# Side-chain chemistry of a minibinder against a Bacillota cyclic nucleotide-binding protein

The site posed a problem of mixed chemistry: along a largely helical surface, leucines and isoleucines lay interspersed with polar and charged side chains, so a binder had to cover hydrocarbon while accommodating groups that would otherwise pair with water. The target was a cyclic nucleotide-binding domain-containing protein from Bacillota, and the binder was a 66-residue pair of helices joined by a loop.

Target sequence: MKVSFLLETALFQGIAPQELETLLPRLRMHKEQFSKGAVIYHAGERIRELGIVVSGRIQIETYDLWGNRSVLDSIGPKTIFAETYACLPDEVMLVTVSASEDSEVYFLDAHAMIKAASTHPALIQNLLTLTAQKNLNLSRRIFHTSAKTIRARLQSYLSFEATRQHSNDFYLPFNRQQLADYLSVDRSALSNELSKMQKEGYLKIHKNHVIFHKK

Starting binder: MTLEEKIIGFQKTFLIIEQESEAVFKIRRDGDDSDDARAREAELLRLIAENNVTFARLNREIRAAL

A model of the two together, with the target as the first chain:
């Protein structure tokens, strides 16, 4: 386990290197490697360990009643996964976690982390902050999807991004499929609407680069 | 309740919010405007608001114990 790597993760932010060295054995940390396509956690499992991506890329996916797969998230190095389920071992996972590239993952015992809170409160403050940030992100997504038309959802989201980034010229954190998923719209319908908005002069867009024109 | 139990409870509420949000996003993708869909959306917003209050309270309790 590399202390320097862990200090770059949000979970261990603000912990002194010497403090982290004494903490690591208590967390029962270990590493594993996964080939592209390997399943890390299946839907229906109960788990006790959260993962930290060291290298590669992890996909979180679910299936609808018809067997159609939806990718809920795609995460890269320094990001944690499965932390909520790991804290709740009585809950079965409703998602499947798999490696979308050859990946290396550090695992830690979530309850060991929670028990360490009494002597290392920064861990729990970091976990709670990460959870609170996810809650905020859900609130924003709920807001942007409240309108009924694709165009209204796009205008809501792009206006928010322009304000947040203090610029009408910015890059989205999404490819086209990810943006469609975020706004809860069909990808081809989204692409058609963006083309219409560009022809009408509301924006210019190339890949994830947007120039948003106020009207 | 112990600090551990409060932390686990907060995570459990967030799990419920996360699962319910996926259902709401499907409702919005499908264009379902039924009374049941609107009730489900309203309950999700209530849970989120409640969890924000819980986070603030729990964060203050952790700081007070330091």
């Amino acid at each position: 386990m590399k202390v320097s790597f862990l200090l770059e993760t949000a979970l261990f932010q603000g912990i002194a290197p010497q403090e982290l060295e004494t903490l690591l054995p208590r967390l029962r940390m270990h590493k594993e490697q996964f080939s592209k396509g390997a399943v890390i956690y299946h839907a229906g499992e109960r788990i006790r360990e959260l993962g930290i991506v060291v290298s590669g890329r992890i996909q979180i996916e679910t299936y609808d009643l018809w067997g159609n797969r939806s990718v809920l998230d795609s995460i890269g190095p320094k990001t944690i996964f499965a932390e909520t389920y790991a804290c709740l071992p009585d809950e079965v996972m409703l998602v499947t976690v798999s490696a979308s590239e050859d990946s290396e993952v550090y695992f830690l015992d979530a309850h060991a982390m929670i028990k360490a809170a009494s002597t290392h409160p920064a861990l729990i403050q970091n976990l709670l902050t990460l959870t609170a940030q996810k809650n905020l992100n859900l609130s924003r997504r709920i807001f942007h999807t409240s309108a009924k038309t694709i165009r209204a959802r796009l205008q809501s989201y792009l206006s928010f991004e322009a304000t947040r980034q203090h610029s009408n010229d910015f890059y989205l954190p999404f490819n086209r499929q990810q943006l469609a998923d975020y706004l809860s719209v069909d990808r081809s319908a989204l692409s058609n609407e963006l083309s219409k908005m560009q022809k009408e002069g509301y924006l210019k867009i190339h890949k994830n680069h947007v120039i948003f024109h106020k009207k | 309740m112990t600090l551990e139990e409060k932390i686990i409870g907060f995570q459990k509420t967030f799990l419920i919010i996360e699962q319910e949000s996926e259902a709401v996003f499907k409702i919005r993708r499908d264009g379902d405007d039924s009374d049941d869909a609107r009730a489900r959306e309203a309950e999700l917003l209530r849970l989120i608001a409640e969890n924000n209050v819980t986070f603030a309270r729990l964060n203050r309790e952790i700081r007070a114990a330091l």

Every structure and every gain, loss or tie described here was computed rather than measured. Each design mutated the current lead, initially the starting binder, and was compared with it.

## The end of helix 1

Design 1 combined p.Arg28Glu with p.Ile62Leu, and the predicted effect was neutral. Binder Arg28 had hydrogen-bonded to target Thr145 and the backbone of Ile142. Glutamate lost these bonds but formed a salt bridge with target Arg153, possibly in compensation. On helix 2, Leu62 kept the contact with target Gln125 and also reached Pro121 and Ile124. Neither mutation was retained.

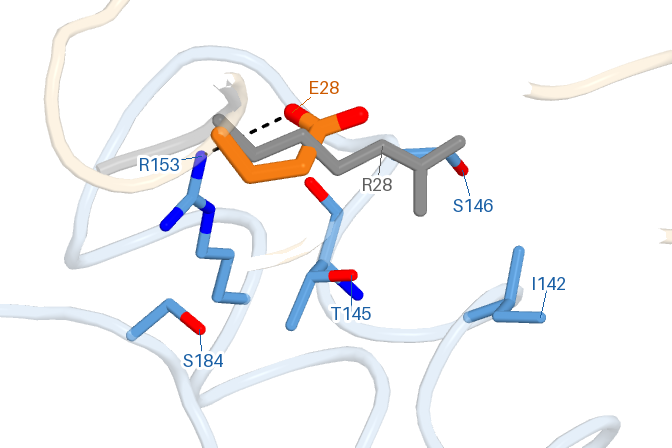
The p.Arg28Glu site with target Ile142, Thr145, Ser146 and Arg153; the old side chain is gray, the new one orange and target residues blue. Throughout, dashed lines are the polar contacts of just the one model drawn; the text counts only contacts that most of the models share.

Design 2, p.Asp30Glu, tied with the current lead in silico and was set aside. Neither acidic side chain made lasting contact with the target.

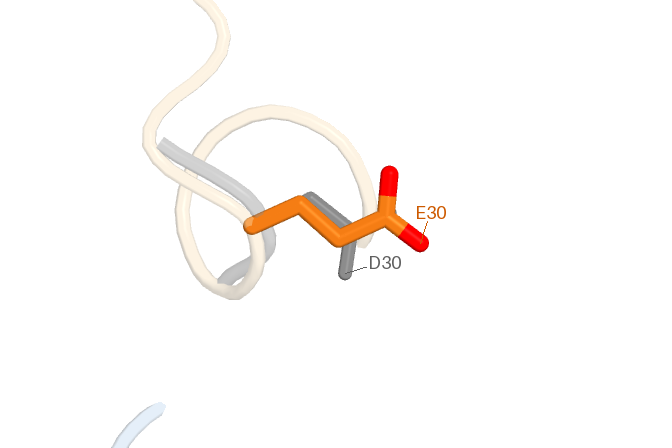
The p.Asp30Glu site, with no target residue near enough to draw.

## Early helix 1 and late helix 2

Design 3 carried p.Ile8Gln and p.Asn59Glu and was about as likely to bind, by the model. Binder Ile8 had only grazed the target, whereas glutamine hydrogen-bonded to the backbone of target Cys87 and lay against Leu88. Position 59 stayed marginal to target Gln125. The current lead was kept.

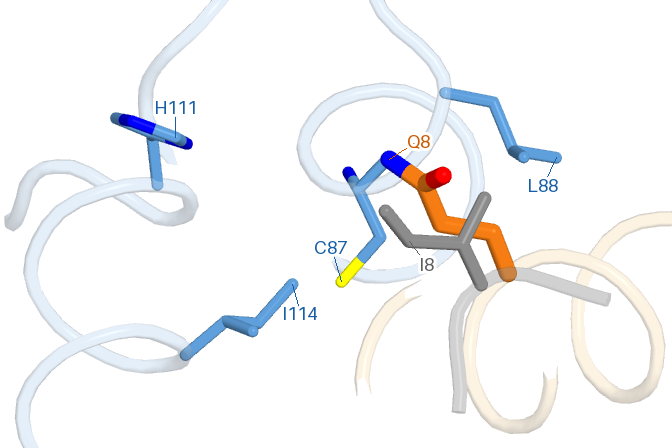
The p.Ile8Gln site with target Cys87, Leu88, His111 and Ile114.

For design 4, p.Arg63Gln, predicted binding was essentially unchanged. Both side chains merely brushed target Gln125, and the mutation was dropped.

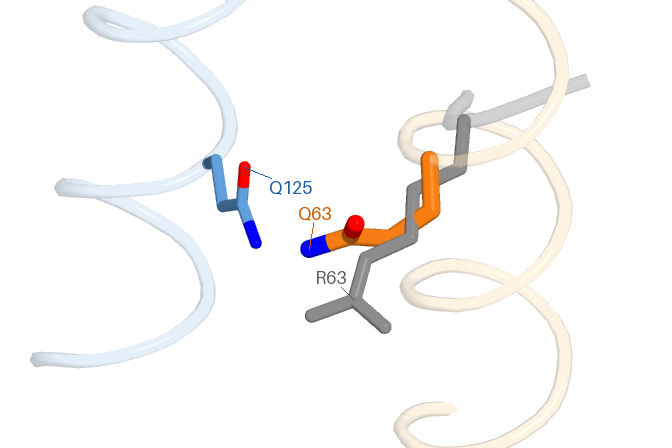
The p.Arg63Gln site with target Gln125.

Design 5 paired p.Ile8Gln with p.Gln11Met and was equivalent by the score. Binder Gln8 again bonded to the target Cys87 backbone. Methionine gave up the hydrogen bond from binder Gln11 to target Thr131 but nestled among Cys87, Leu88, Leu127 and Thr131. Nonpolar contact may have offset the lost bond; neither mutation advanced.

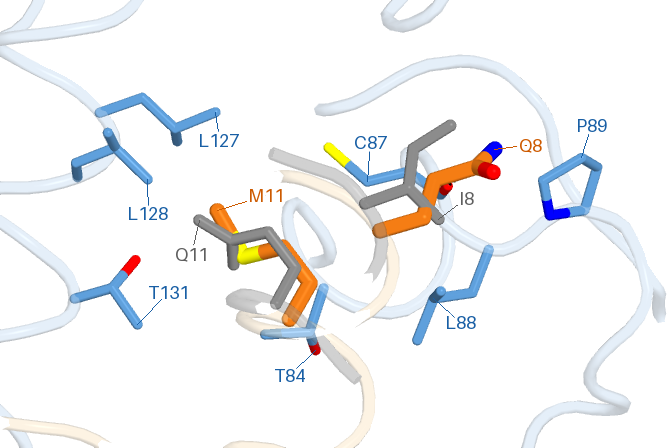
The p.Gln11Met and p.Ile8Gln sites with target Cys87, Leu88, Leu127 and Thr131.

Design 6, with p.Gln11Asp and p.Arg29Leu, also had a neutral predicted effect and was not adopted. The shorter aspartate preserved the hydrogen bond to target Thr131 but no longer reached Cys87. At the end of helix 1, Leu29 rested on target Val185 as well as Ser184, which arginine had already touched.

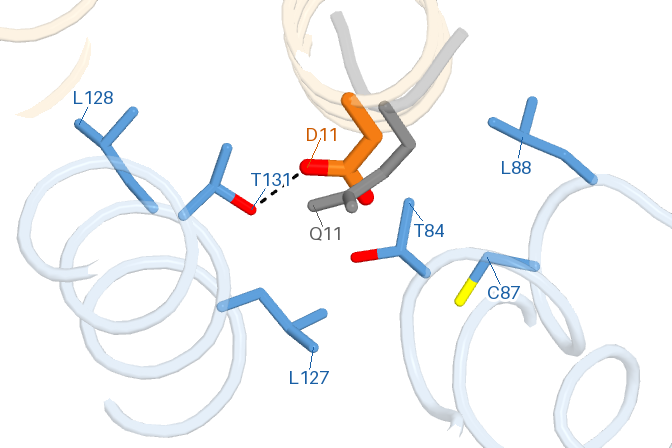
The p.Gln11Asp site with target Cys87, Leu127 and Thr131.

## The helix 1 face and the loop

Design 7 introduced p.Leu15Lys and p.Phe25Met, which together were predicted to diminish binding sharply. Lysine met the same target residues as leucine (Thr84, Tyr85, Leu88 and Glu91), but brought a charge into partly nonpolar surroundings without forming a salt bridge. Methionine kept the phenylalanine's contacts with target Arg141 and Ile142, while exchanging Leu138 for Thr145. Either a poorly solvated charge or the missing aromatic ring could have been responsible. Both mutations were discarded.

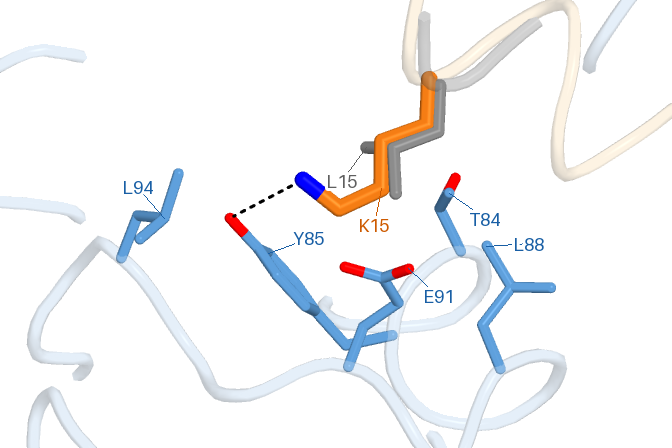
The p.Leu15Lys site with target Thr84, Tyr85, Leu88 and Glu91.

In design 8, p.Asp33Val left predicted binding about level and was not kept. Valine removed the binder loop's salt bridge to target Lys148, suggesting that this ion pair contributed little.

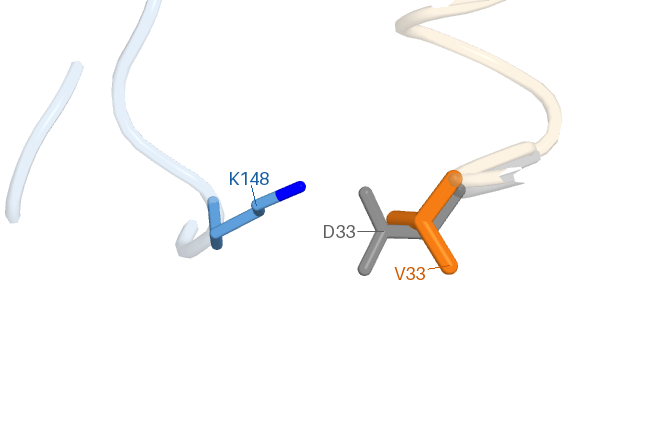
The p.Asp33Val site with target Lys148.

Design 9 joined p.Gln11Met to p.Asn59Asp and matched the current lead in silico. Methionine again lost the bond to target Thr131, this time settling against Glu83, Thr84 and Cys87. On helix 2, Asp59 turned a glancing contact with target Gln125 into a hydrogen bond. The starting binder remained the current lead.

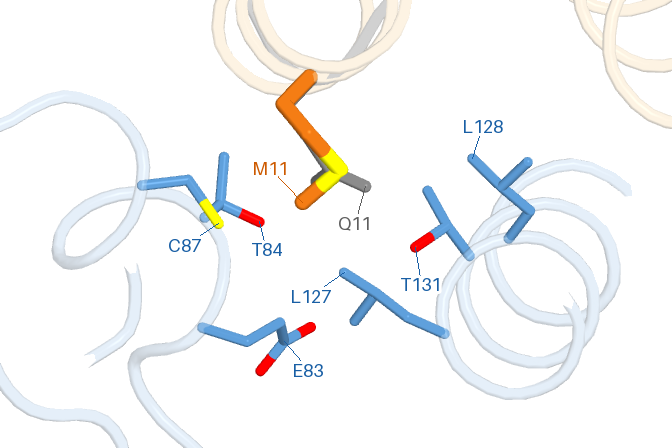
The p.Gln11Met site with target Glu83, Thr84, Cys87 and Thr131.

## The middle of the helical pair

Design 10, carrying p.Ile17Leu and p.Arg38Lys, outperformed the current lead in silico and replaced it. Binder Ile17 had scarcely reached target Asn135 and Leu138, whereas leucine, branched farther from the backbone, packed against Leu138. Neither residue at position 38 engaged the target steadily. Elsewhere, binder Ser21 and Ile48 gained contact with target Ile142, while Arg28 stopped packing there and Phe55 and Leu58 left target Leu128. Better nonpolar packing was a plausible cause, but neither mutation was tested alone.

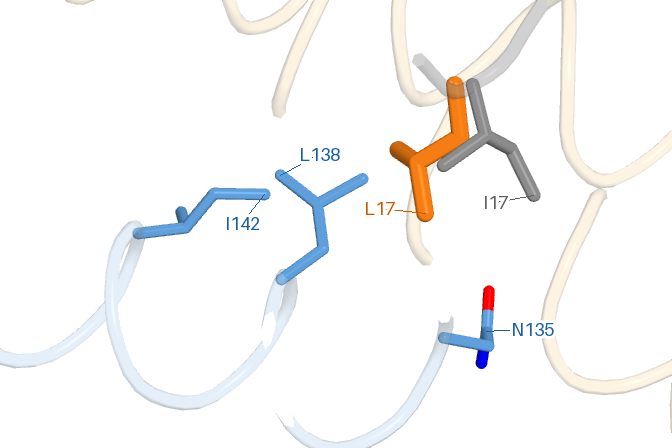
The p.Ile17Leu site with target Asn135, Leu138 and Ile142.

Design 11, p.Ile27Met, was inferior by the score and was rejected. Neither side chain held a stable target contact, so the local contacts offered no explanation. The effect may have been indirect: binder Leu17 lost target Leu138 and binder Gln19 lost a hydrogen bond to target Tyr85, although other contacts appeared.

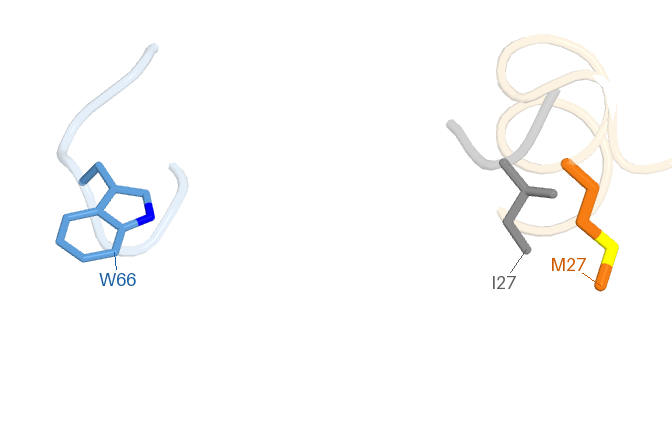
The p.Ile27Met site with target Trp66.

In design 12, p.Leu44Ile was predicted to boost binding, and it entered the current lead. Leucine on helix 2 had touched target Ile142, yet isoleucine had no persistent target partner. Binder Gln11 gained a hydrogen bond to target Thr84 while losing packing on Leu127 and Thr131. Binder Lys12 gained packing on target Glu91, and binder Glu18 replaced Leu17 against target Leu138. The branched side chain may have adjusted how the helices sat, since its own contacts did not account for the gain.

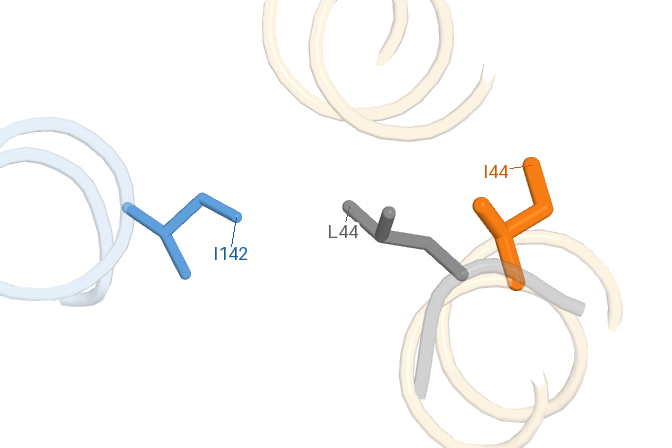
The p.Leu44Ile site with target Ile142.

The predicted effect of p.Ile48Ser, in design 13, was negative, so isoleucine stayed. It had packed against target Ile142, whereas the small, polar serine only skimmed Ser139 and Ile142. Leaving this hydrophobic surface less covered probably explained the decline.

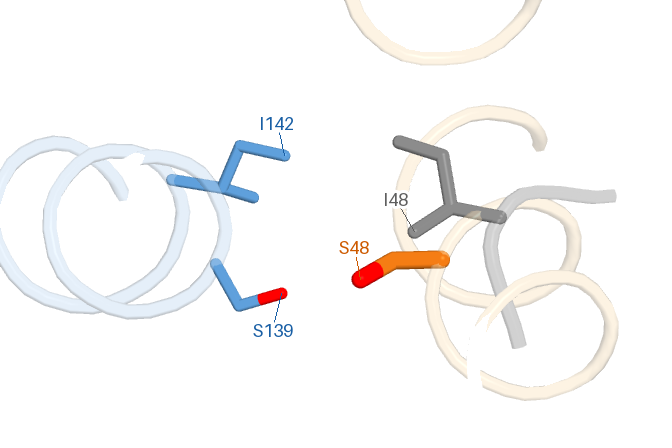
The p.Ile48Ser site with target Ser139 and Ile142.

## Helix 1 and the chain termini

Design 14, p.Leu15Asn, performed on a par with the current lead in silico and was not carried forward. Asparagine retained target Thr84 and Leu88 but lost Tyr85 and Glu91. Position 15 thus appeared not to require a hydrophobic residue, which suggested that the drop in design 7 arose from lysine specifically, from p.Phe25Met, or from both.

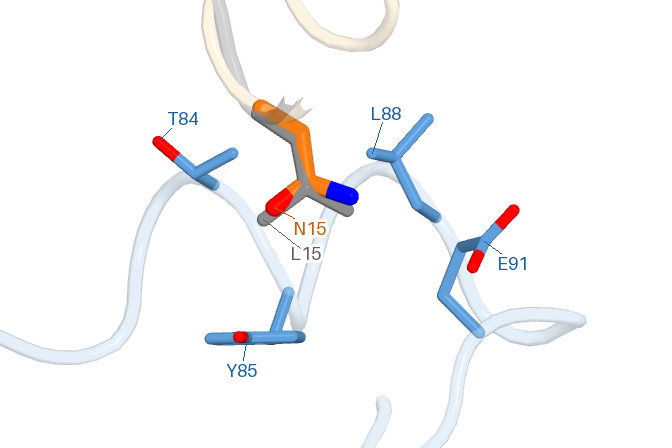
The p.Leu15Asn site with target Thr84, Tyr85, Leu88 and Glu91.

Design 15 combined p.Arg28Ser with p.Leu66Glu and was less likely to bind, by the model. Serine kept the backbone hydrogen bond to target Arg153 but lost arginine's contacts with Ile142, Thr145 and Ser146. The binder's terminal Leu66 had covered target Ala117, Pro121, Ile124 and Gln125; glutamate touched only Pro121. Since position 28 had tolerated glutamate in design 1, placing a charge on this mostly nonpolar patch was a reasonable suspect, though serine also lacked that design's salt bridge. Neither mutation was kept.

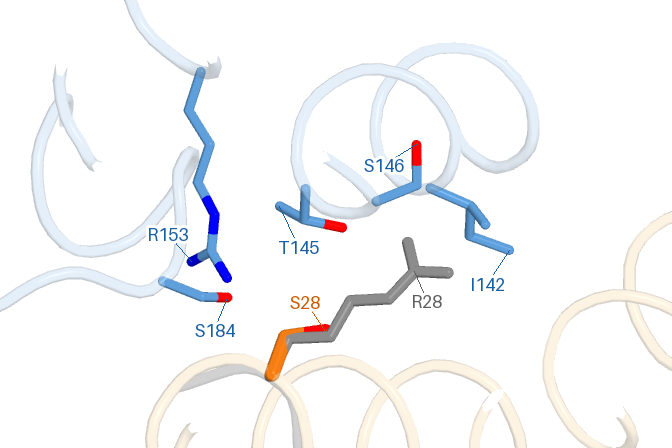
The p.Arg28Ser site with target Ile142, Thr145, Ser146 and Arg153.

Design 16, p.Leu3Ile, made no appreciable predicted difference and was left out. Isoleucine lost leucine's contact with target Ala117, which appeared dispensable.

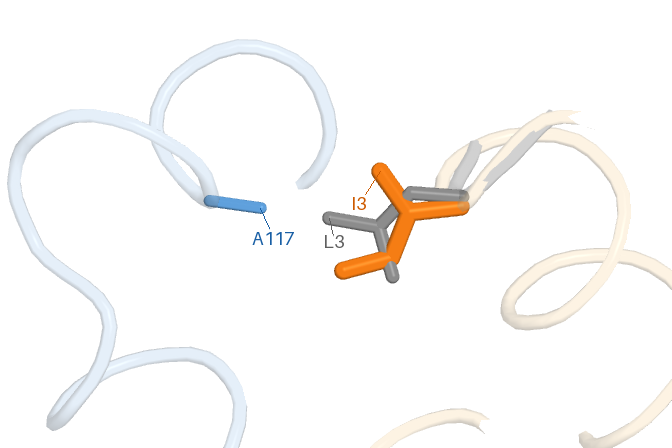
The p.Leu3Ile site with target Ala117.

## Side-chain preferences of the site

The best binder was design 12, carrying p.Ile17Leu, p.Arg38Lys and p.Leu44Ile. It was far superior to the starting binder by the score, and its interface was predicted with confidence.

Final binder: MTLEEKIIGFQKTFLILEQESEAVFKIRRDGDDSDDAKAREAEILRLIAENNVTFARLNREIRAAL

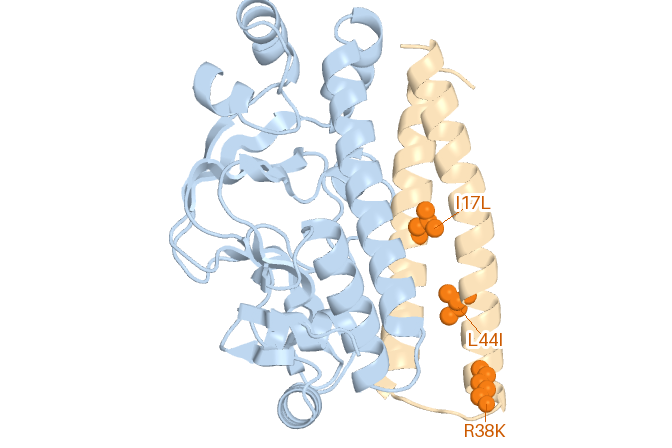
The final complex, with the target pale blue, the binder pale orange and side chains differing from the start as orange spheres.

The predictions favored nonpolar coverage of the target's hydrophobic residues. The clearest case was binder Ile48 against target Ile142. Binder Phe25 near target Arg141 and Ile142, and Leu66 on the Pro121 and Ile124 patch, also seemed worth preserving, although both were changed only in pairs. Binder Ile7, Phe10 and Phe14 packed along target Ile114, Leu128 and Leu138, respectively, but were never varied.

Polar contacts appeared more flexible. Binder Gln11 bonded to target Thr84 and Thr131, and Arg28 to Thr145, yet designs with methionine or aspartate at 11, or glutamate at 28, held level. Added hydrogen bonds from binder positions 8 and 59 brought no evident benefit.

Away from steady target contact, the predictions favored isoleucine at binder positions 27 and 44, and Leu17 together with Lys38. They argued against serine at 48, methionine at 27, and the pairings of Lys15 with Met25 and Ser28 with Glu66.